Side-chain changes in a minibinder for a bacterial XRE family transcriptional regulator

The starting design is a 75-residue minibinder that lays its strands and a helix against a mostly helical stretch of the target, a bacterial XRE family transcriptional regulator. All structures and binding effects here are computed rather than measured, so they may be mistaken.

Target sequence: MNNTTEQHLGSSFEDFLREESLLEETTAIATKRVLAWQIAEAMKKQNLTKTEMANKMQTNRASLNRLLDGNDTSLTLMTLAKAAAVLGLKVNIELVSLNEKLSSSAVDI

Starting binder sequence: MSTRRETFDKPVRTPLSKAARERFRRGLRAGDKDPDENLDFDRVGRYRVRPLSLDGDILTILYTFVVEVPDDDDQ

The two are predicted to dock like this:
Amino acid sequence: MNNTTEQHLGSSFEDFLREESLLEETTAIATKRVLAWQIAEAMKKQNLTKTEMANKMQTNRASLNRLLDGNDTSLTLMTLAKAAAVLGLKVNIELVSLNEKLSSSAVDI
Amino acid sequence: MSTRRETFDKPVRTPLSKAARERFRRGLRAGDKDPDENLDFDRVGRYRVRPLSLDGDILTILYTFVVEVPDDDDQ
């Protein structure tokens, strides 16, 4: 009986964030910061300036600055796809259950 | 061309209302709010979330992500 997580200890801080209506926003910001970091690192590795990157994405400098701003969560899938194409990256997206309540509690040997 | 998994820490700062600060401080002292201790880091896209600090009304939340990076050809 895997009841250790039944006390909700593994996620009590997430419960606090949810109760305060902060979880969605803070998670979006954290996710955006990872993406912004990955894009910035790829630009750095390819020696692309912001001007060159914006031109290759067929967008303006201001839109690129918002993409690179980890605090701006208004990213669209289209903008992400354009950035990935310019940088030679693929986008891999997965939605997973917060609590791992998948029916298969089977243990892999 | 192979890859490896790494963890990346991303802090997020958010203000708390006065009531939220008091609830947060009571949780920490009473041990009612536990950090996630058992996060499965074997999967890319997984992350854990824990409090890092509270300074005035600003809570710093630490997200730790698992990402896939190319093996070492930096420089």
């Amino acid at each position: 009986m895997n009841n250790t997580t039944e006390q909700h200890l593994g996620s009590s801080f997430e419960d606090f964030l949810r109760e305060e209506s902060l979880l969605e926003e803070t998670t979006a910001i954290a996710t955006k910061r990872v993406l912004a970091w990955q894009i910035a690192e790829a630009m750095k590795k390819q020696n692309l300036t912001k001007t060159e990157m914006a031109n290759k994405m067929q967008t303006n400098r201001a839109s690129l600055n918002r993409l690179l701003d980890g605090n701006d969560t208004s990213l669209t899938l289209m903008t992400l796809a354009k950035a990935a194409a310019v940088l030679g990256l693929k986008v891999n997206i997965e939605l997973v259950s917060l609590n791992e309540k998948l029916s298969s509690s089977a243990v892999d040997i | 061309m192979s890859t490896r998994r790494e963890t990346f820490d991303k802090p997020v700062r958010t203000p708390l209302s006065k009531a939220a600060r008091e609830r947060f401080r009571r949780g920490l002292r009473a041990g009612d709010k536990d950090p996630d201790e058992n996060l499965d880091f074997d999967r890319v896209g997984r992350y854990r979330v824990r409090p890092l600090s509270l300074d005035g009304d600003i809570l710093t939340i630490l997200y730790t992500f698992v990402v896939e990076v190319p093996d070492d050809d930096d420089q």

On the binder's first strand, Phe8 and Lys10 lie against target Trp37, while Val12 and Thr14 meet target Thr26. On its third strand, Tyr63 hydrogen-bonds to target Thr26 and Thr27, and Phe65 covers target Ala30, Thr31 and Val34. Binder Phe24, Val49, Pro51, Leu59 and Ile61 gather around target Phe13.

Every mutation is in the binder. Each mutant is made from, and compared with, the incumbent, meaning the best design so far.

1. Q: What do F8H and L59Y do to the starting design? A: The mutant is predicted to bind far worse and is set aside. Binder Phe8 normally rests on target Trp37, and Leu59 on target Phe13, but the mutant has no reliable bound structure. Tyrosine may crowd Phe13, or histidine may pair poorly with the tryptophan; the effects cannot be separated.

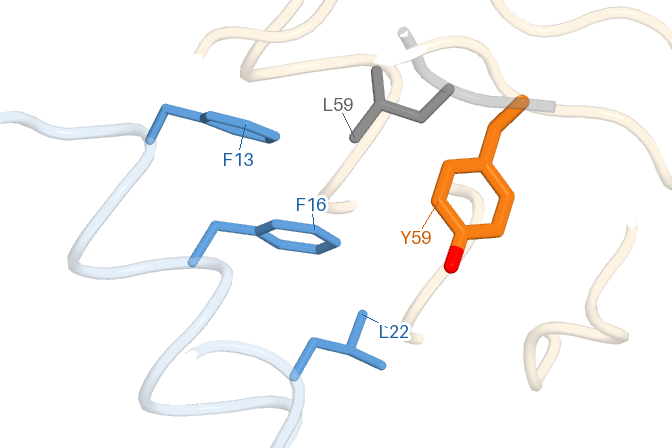
L59Y beside target Phe13, Phe16 and Leu22, with the old side chain in gray, the new one in orange and target residues in blue. Only one of the repeated predictions is pictured each time, with dashes for its possible hydrogen bonds; the text follows the consensus of the predictions, so the two can differ.

2. Q: How do Y47E and P51M, both on the second strand, fare? A: The modelled interaction gets weaker, and the start remains the incumbent. There, binder Tyr47 touches target Thr27 and binder Pro51 touches target Phe13. The mutant's placement is uncertain, but trading an aromatic ring for a charge, or compact proline for a long flexible chain, could disturb that packing.

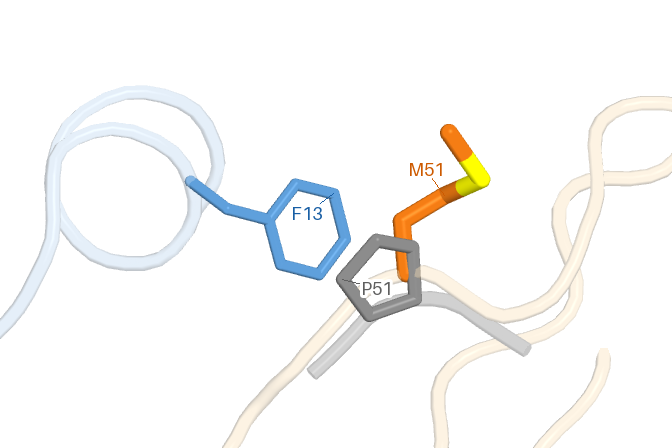
P51M shown with target Phe13.

3. Q: What follows from A20Y in the helix and D34F in a loop? A: The pair is computed to be strongly unfavorable and is dropped. Binder Ala20 sits against target Glu20, whereas binder Asp34 has no lasting partner on the target. No dependable complex emerges. Tyrosine may be too bulky here, or the loop may behave differently without its aspartate.

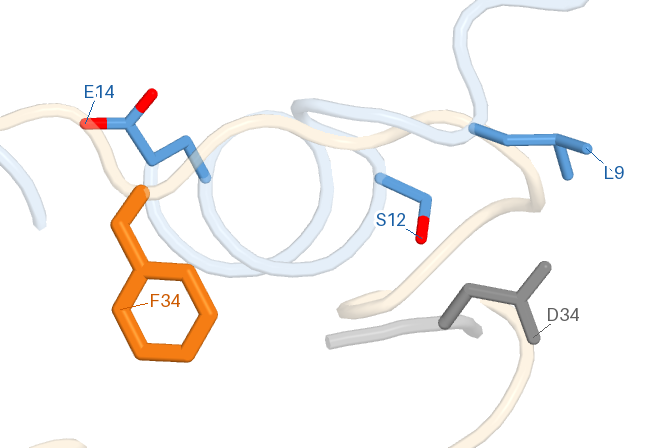
D34F overlaid on the incumbent's pose, near target Leu9, Ser12 and Glu14.

4. Q: What is the effect of F8R with V44I? A: This mutant is predicted to bind better and becomes the incumbent. Binder Arg8 lies against target Trp37, as phenylalanine does in the start, while loop position 44 makes no consistent target contact with either side chain. Arginine can offer an aromatic ring a cation–π interaction, a plausible explanation, although neither mutation is tested alone.

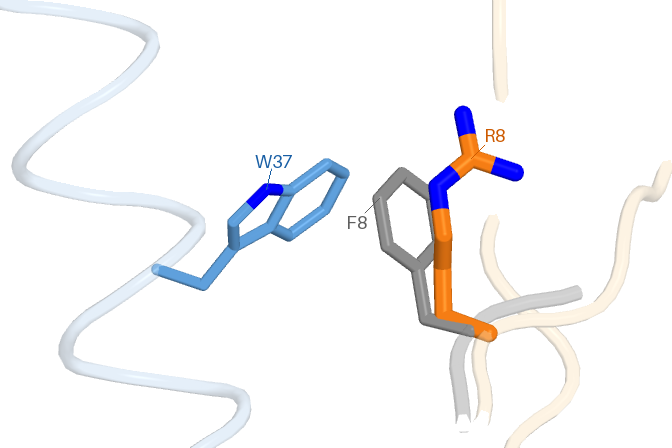
F8R shown with target Trp37.

5. Q: What does Y47M do by itself? A: It is predicted to be neutral and is not kept. On this incumbent's second strand, Tyr47 only grazes target Thr27, and methionine does the same. The binder shifts and its Arg43 gains a salt bridge to target Glu94, with no net benefit. The ring at position 47 appears dispensable.

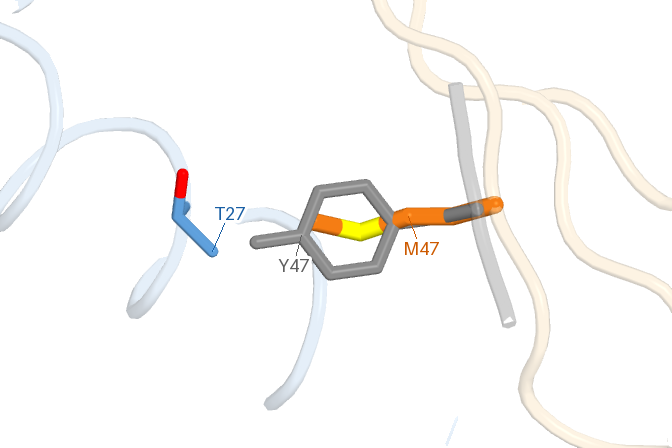
Y47M next to target Thr27.

6. Q: How does the binder respond to F24L and R43E? A: Predicted binding is much worse, so the incumbent stands. Its helix residue Phe24 contacts target Phe13 and Phe16, and its loop residue Arg43 pairs with target Asp108. The mutant cannot be placed with confidence. Leucine may fill the aromatic cluster less well, and glutamate could repel an acidic partner.

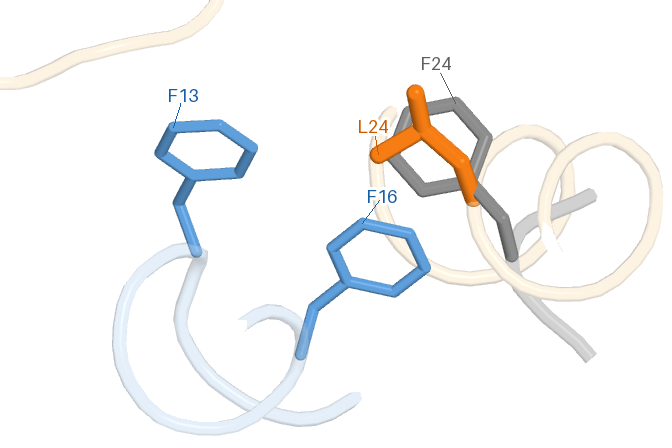
F24L with target Phe13 and Phe16.

7. Q: What happens with V12S and L59F? A: Together they are predicted to be highly deleterious, and both are discarded. Binder Val12 nestles among target Thr26, Ile29 and Ala30, and binder Leu59 meets target Phe13. Without a trustworthy model of the new contacts, one can only infer that serine gives up nonpolar packing or that phenylalanine overfills its space.

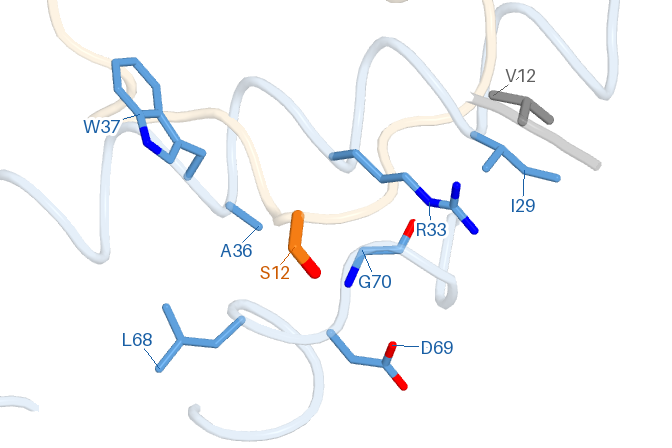
V12S overlaid on the incumbent's pose, with target residues including Ile29, Arg33 and Trp37.

8. Q: What about P51L alone? A: The modelled interaction gets far weaker, and proline stays. Binder Pro51 sits against target Phe13, and with leucine there is no well-defined binding mode. Since this is the only mutation, hydrophobicity is evidently not enough here. Proline's compact shape or its restraint on the backbone probably matters.

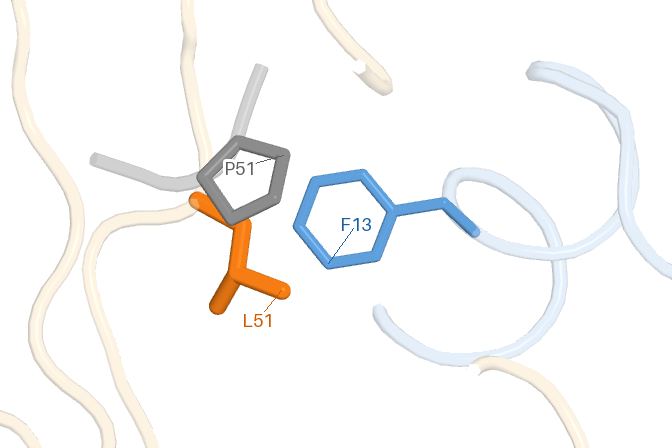
P51L beside target Phe13.

9. Q: How do R8L and K10V on the first strand compare with the incumbent? A: They are computed to be favorable, and both are carried forward. Binder Leu8 keeps the contact with target Trp37 and adds Val34. Position 10 moves from target Arg33 and Val34 to Ala30 and Arg33. The binder also resettles, bringing its Arg43 into a salt bridge with target Glu94 and its Val69 against target Trp37. Shorter nonpolar side chains may suit this helix face, and valine favors strands, but the credit belongs to the pair.

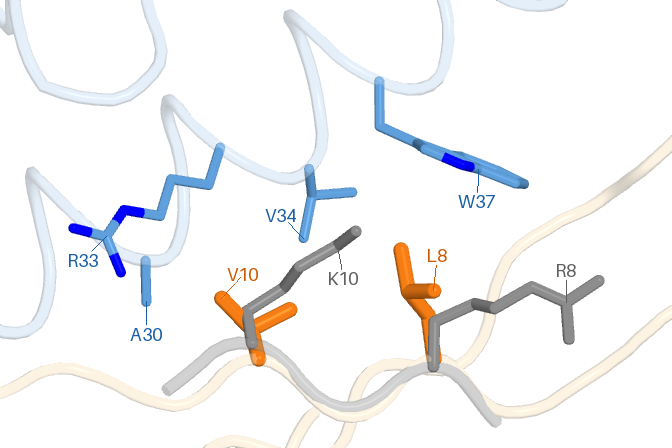
K10V and R8L with target Ala30, Arg33, Val34 and Trp37.

10. Q: What does the loop mutation D32F bring? A: It is predicted to be beneficial, giving a new incumbent. Binder Asp32 touches only target Ser12, whereas Phe32 also reaches target Phe13 and Phe16. Neighboring binder Lys33 gains a backbone-to-backbone hydrogen bond with target Ser11. The extended aromatic cluster seems to outweigh the contacts lost between binder Ala20 and target Glu20 and between binder Val69 and target Trp37.

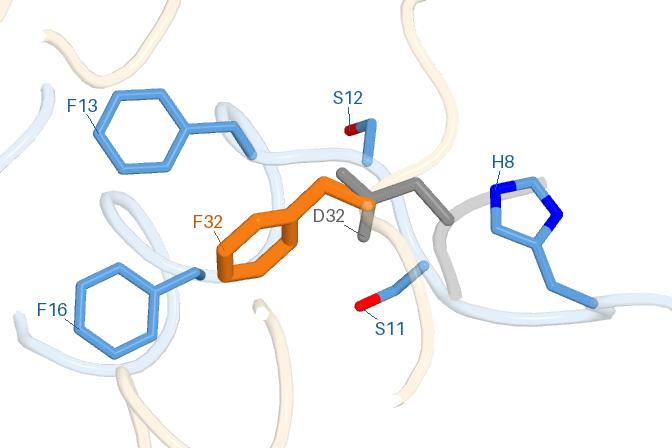
D32F among target His8, Ser11, Ser12, Phe13 and Phe16.

11. Q: What results from R43H with R50M? A: Predicted binding is essentially unchanged, and neither is adopted. Binder Arg43's salt bridge to target Glu94 gives way to a glancing histidine contact. On the second strand, position 50 only brushes target Phe13, as arginine or methionine. The salt bridge seems to contribute little, unless the mutations offset each other.

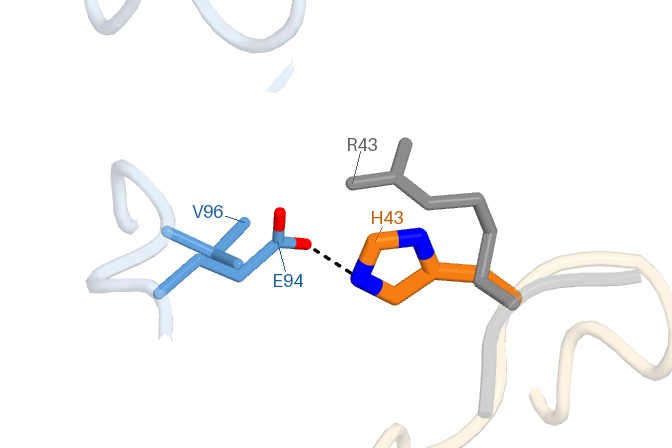
R43H near target Glu94 and Val96.

12. Q: How does the first strand take V10Y and P11I? A: The mutant is predicted to bind much worse and is not retained. Binder Tyr10 touches target Arg33 and Val34, giving up valine's contact with target Ala30, and binder Leu8 loses target Val34. Position 11 keeps its backbone hydrogen bond to target Arg33. The large ring may displace Leu8, though removing proline could also alter the strand.

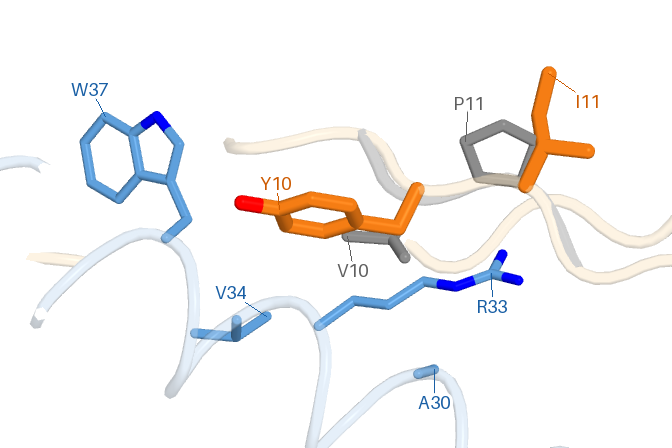
V10Y and P11I alongside target Ala30, Arg33, Val34 and Trp37.

13. Q: What do F32R and V49A do together? A: They are computed to be very unfavorable, leaving the incumbent in place. Binder Phe32 covers target Ser12, Phe13 and Phe16, and binder Val49 meets target Phe13 and Glu14. The mutant has no convincing docked arrangement. A charge in place of the ring and a smaller side chain on the strand could each weaken the nonpolar shell around Phe13.

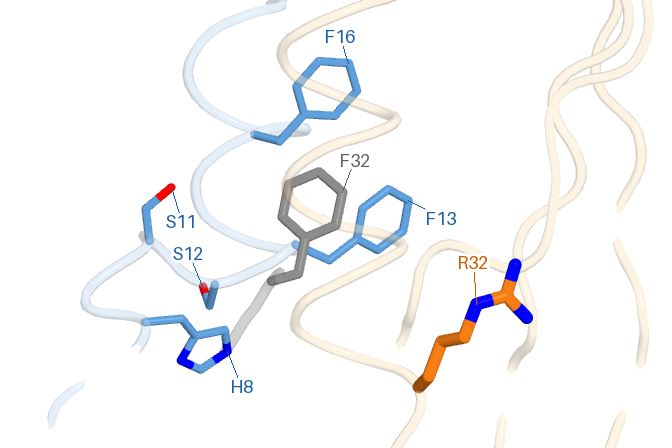
F32R overlaid on the incumbent's pose, with target residues including Ser12, Phe13 and Phe16.

14. Q: What is the effect of L8K alone? A: The modelled interaction stays about as strong, and leucine remains. Binder Lys8 loses target Val34 but still lies against target Trp37. Its hydrocarbon stem and positive charge may both suit the tryptophan, which suggests that position 8 need not be purely nonpolar.

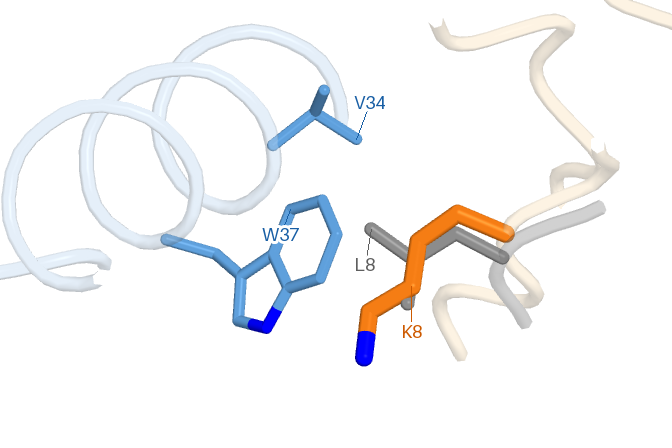
L8K with target Val34 and Trp37.

15. Q: How do G31I and P51I fare? A: The combination is predicted to be strongly deleterious and is dropped. Binder loop residue Gly31 skims target His8 and Gly10, while binder Pro51 meets target Phe13. In the mutant both isoleucines touch Phe13 and the binder shifts. Its Ala20 regains target Glu20, but its Phe32 loses target Ser12 and Phe16, and its Lys33 loses the hydrogen bond to target Ser11. The added bulk plausibly pushes the loop out of position.

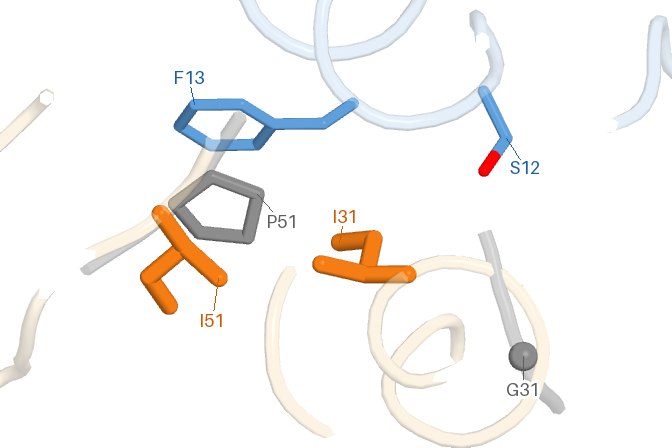
G31I and P51I near target Ser12 and Phe13, with the old binder overlaid on the new pose.

16. Q: What comes of A20H with Y63Q? A: Binding is predicted to be far worse, and the incumbent holds. Binder His20 hydrogen-bonds to and rests against target Glu20, which alanine scarcely reaches. Binder Gln63 keeps target Ala30 and bonds to the backbone of target Thr26, but lacks tyrosine's packing and hydrogen-bond network across Thr26 and Thr27. That loss is the likelier cause, though it is not isolated.

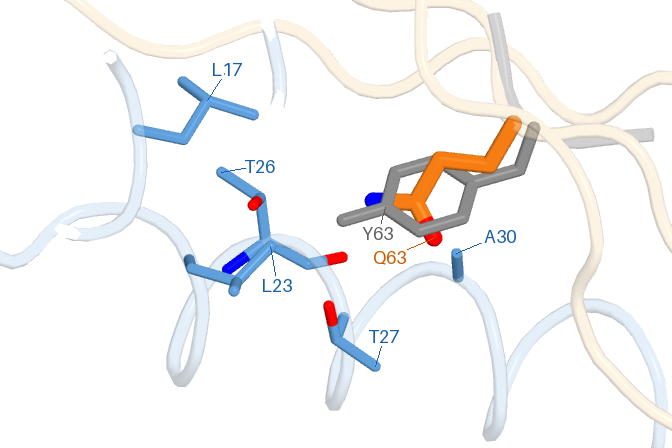
Y63Q with target residues including Thr26, Thr27 and Ala30.

17. Q: What does P70I do on the third strand? A: It is computed to make no appreciable difference and is not kept. Binder Pro70 rests against target Lys45, which isoleucine only just reaches. This contact probably carries little weight.

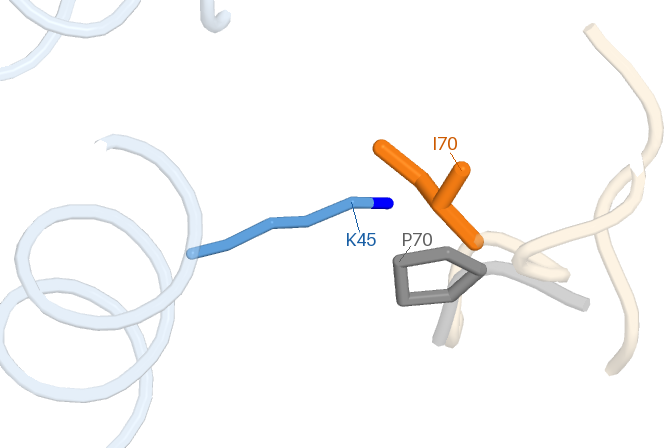
P70I next to target Lys45.

18. Q: How do the loop mutations F32Y and R43N compare with the incumbent? A: The modelled interaction gets much weaker, so neither is adopted. Binder Tyr32 touches target Ser12, Phe13 and Phe16 just as phenylalanine does, while binder Asn43 loses the salt bridge to target Glu94. The contacts do not readily explain so large a drop, since mutant 11 gives up that bridge without apparent cost. Burying the tyrosine hydroxyl is a possible but unproven penalty.

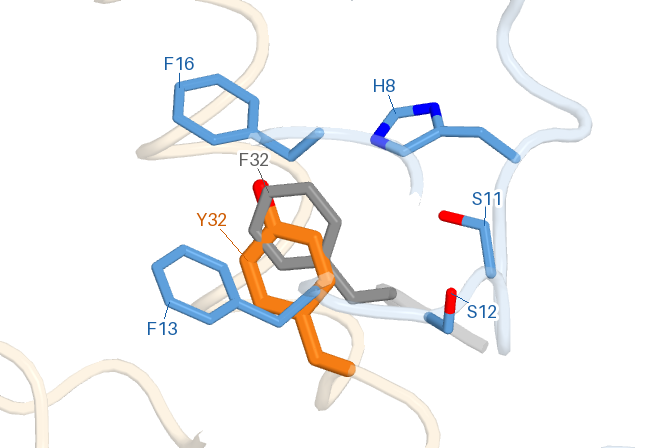
F32Y among target His8, Ser11, Ser12, Phe13 and Phe16.

The best design overall is mutant 10, which is predicted to bind far better than the start and differs from it by F8L, K10V, D32F and V44I.

Final binder sequence: MSTRRETLDVPVRTPLSKAARERFRRGLRAGFKDPDENLDFDRIGRYRVRPLSLDGDILTILYTFVVEVPDDDDQ

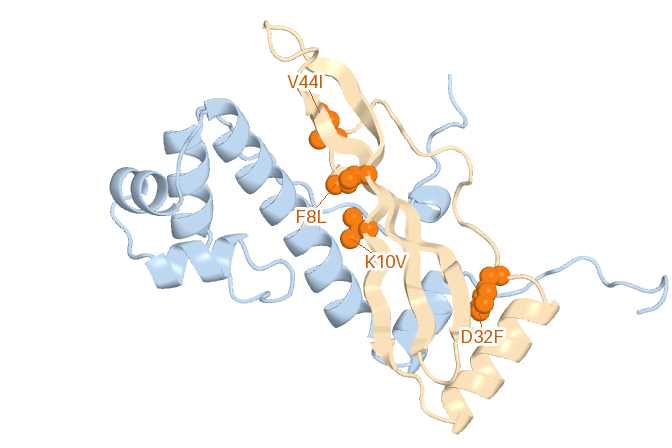
The whole final complex, with the target in pale blue, the binder in pale orange and the side chains that differ from the start as orange spheres.

The predictions favor a binder that encloses target Phe13 and Phe16 in closely fitted nonpolar side chains. Binder Phe24 and Phe32 reach both rings, and Val49, Pro51, Leu59 and Ile61 complete the shell around Phe13. Single mutations support phenylalanine over aspartate at position 32 and proline over leucine at 51. Paired mutations argue, less directly, against methionine or isoleucine at 51, aromatic rings at 59, arginine or tyrosine at 32, smaller residues at 24 and 49, and bulk at 31.

Along the target helix from Thr26 to Trp37, the favored design uses binder Tyr63 for both packing and hydrogen bonds, with Phe65 alongside, compact valines at 10 and 12, and a backbone hydrogen bond from Pro11 to target Arg33. Glutamine at 63, serine at 12, and tyrosine at 10 with isoleucine at 11 are best avoided, again on paired evidence. Binder position 8 is more permissive, with leucine or lysine serving about equally against target Trp37.

Binder positions 47 and 70 tolerate methionine and isoleucine respectively, and the salt bridge to target Glu94 appears optional. What the predictions chiefly favor is a snug fit around the target's phenylalanines and along the neighboring helix face.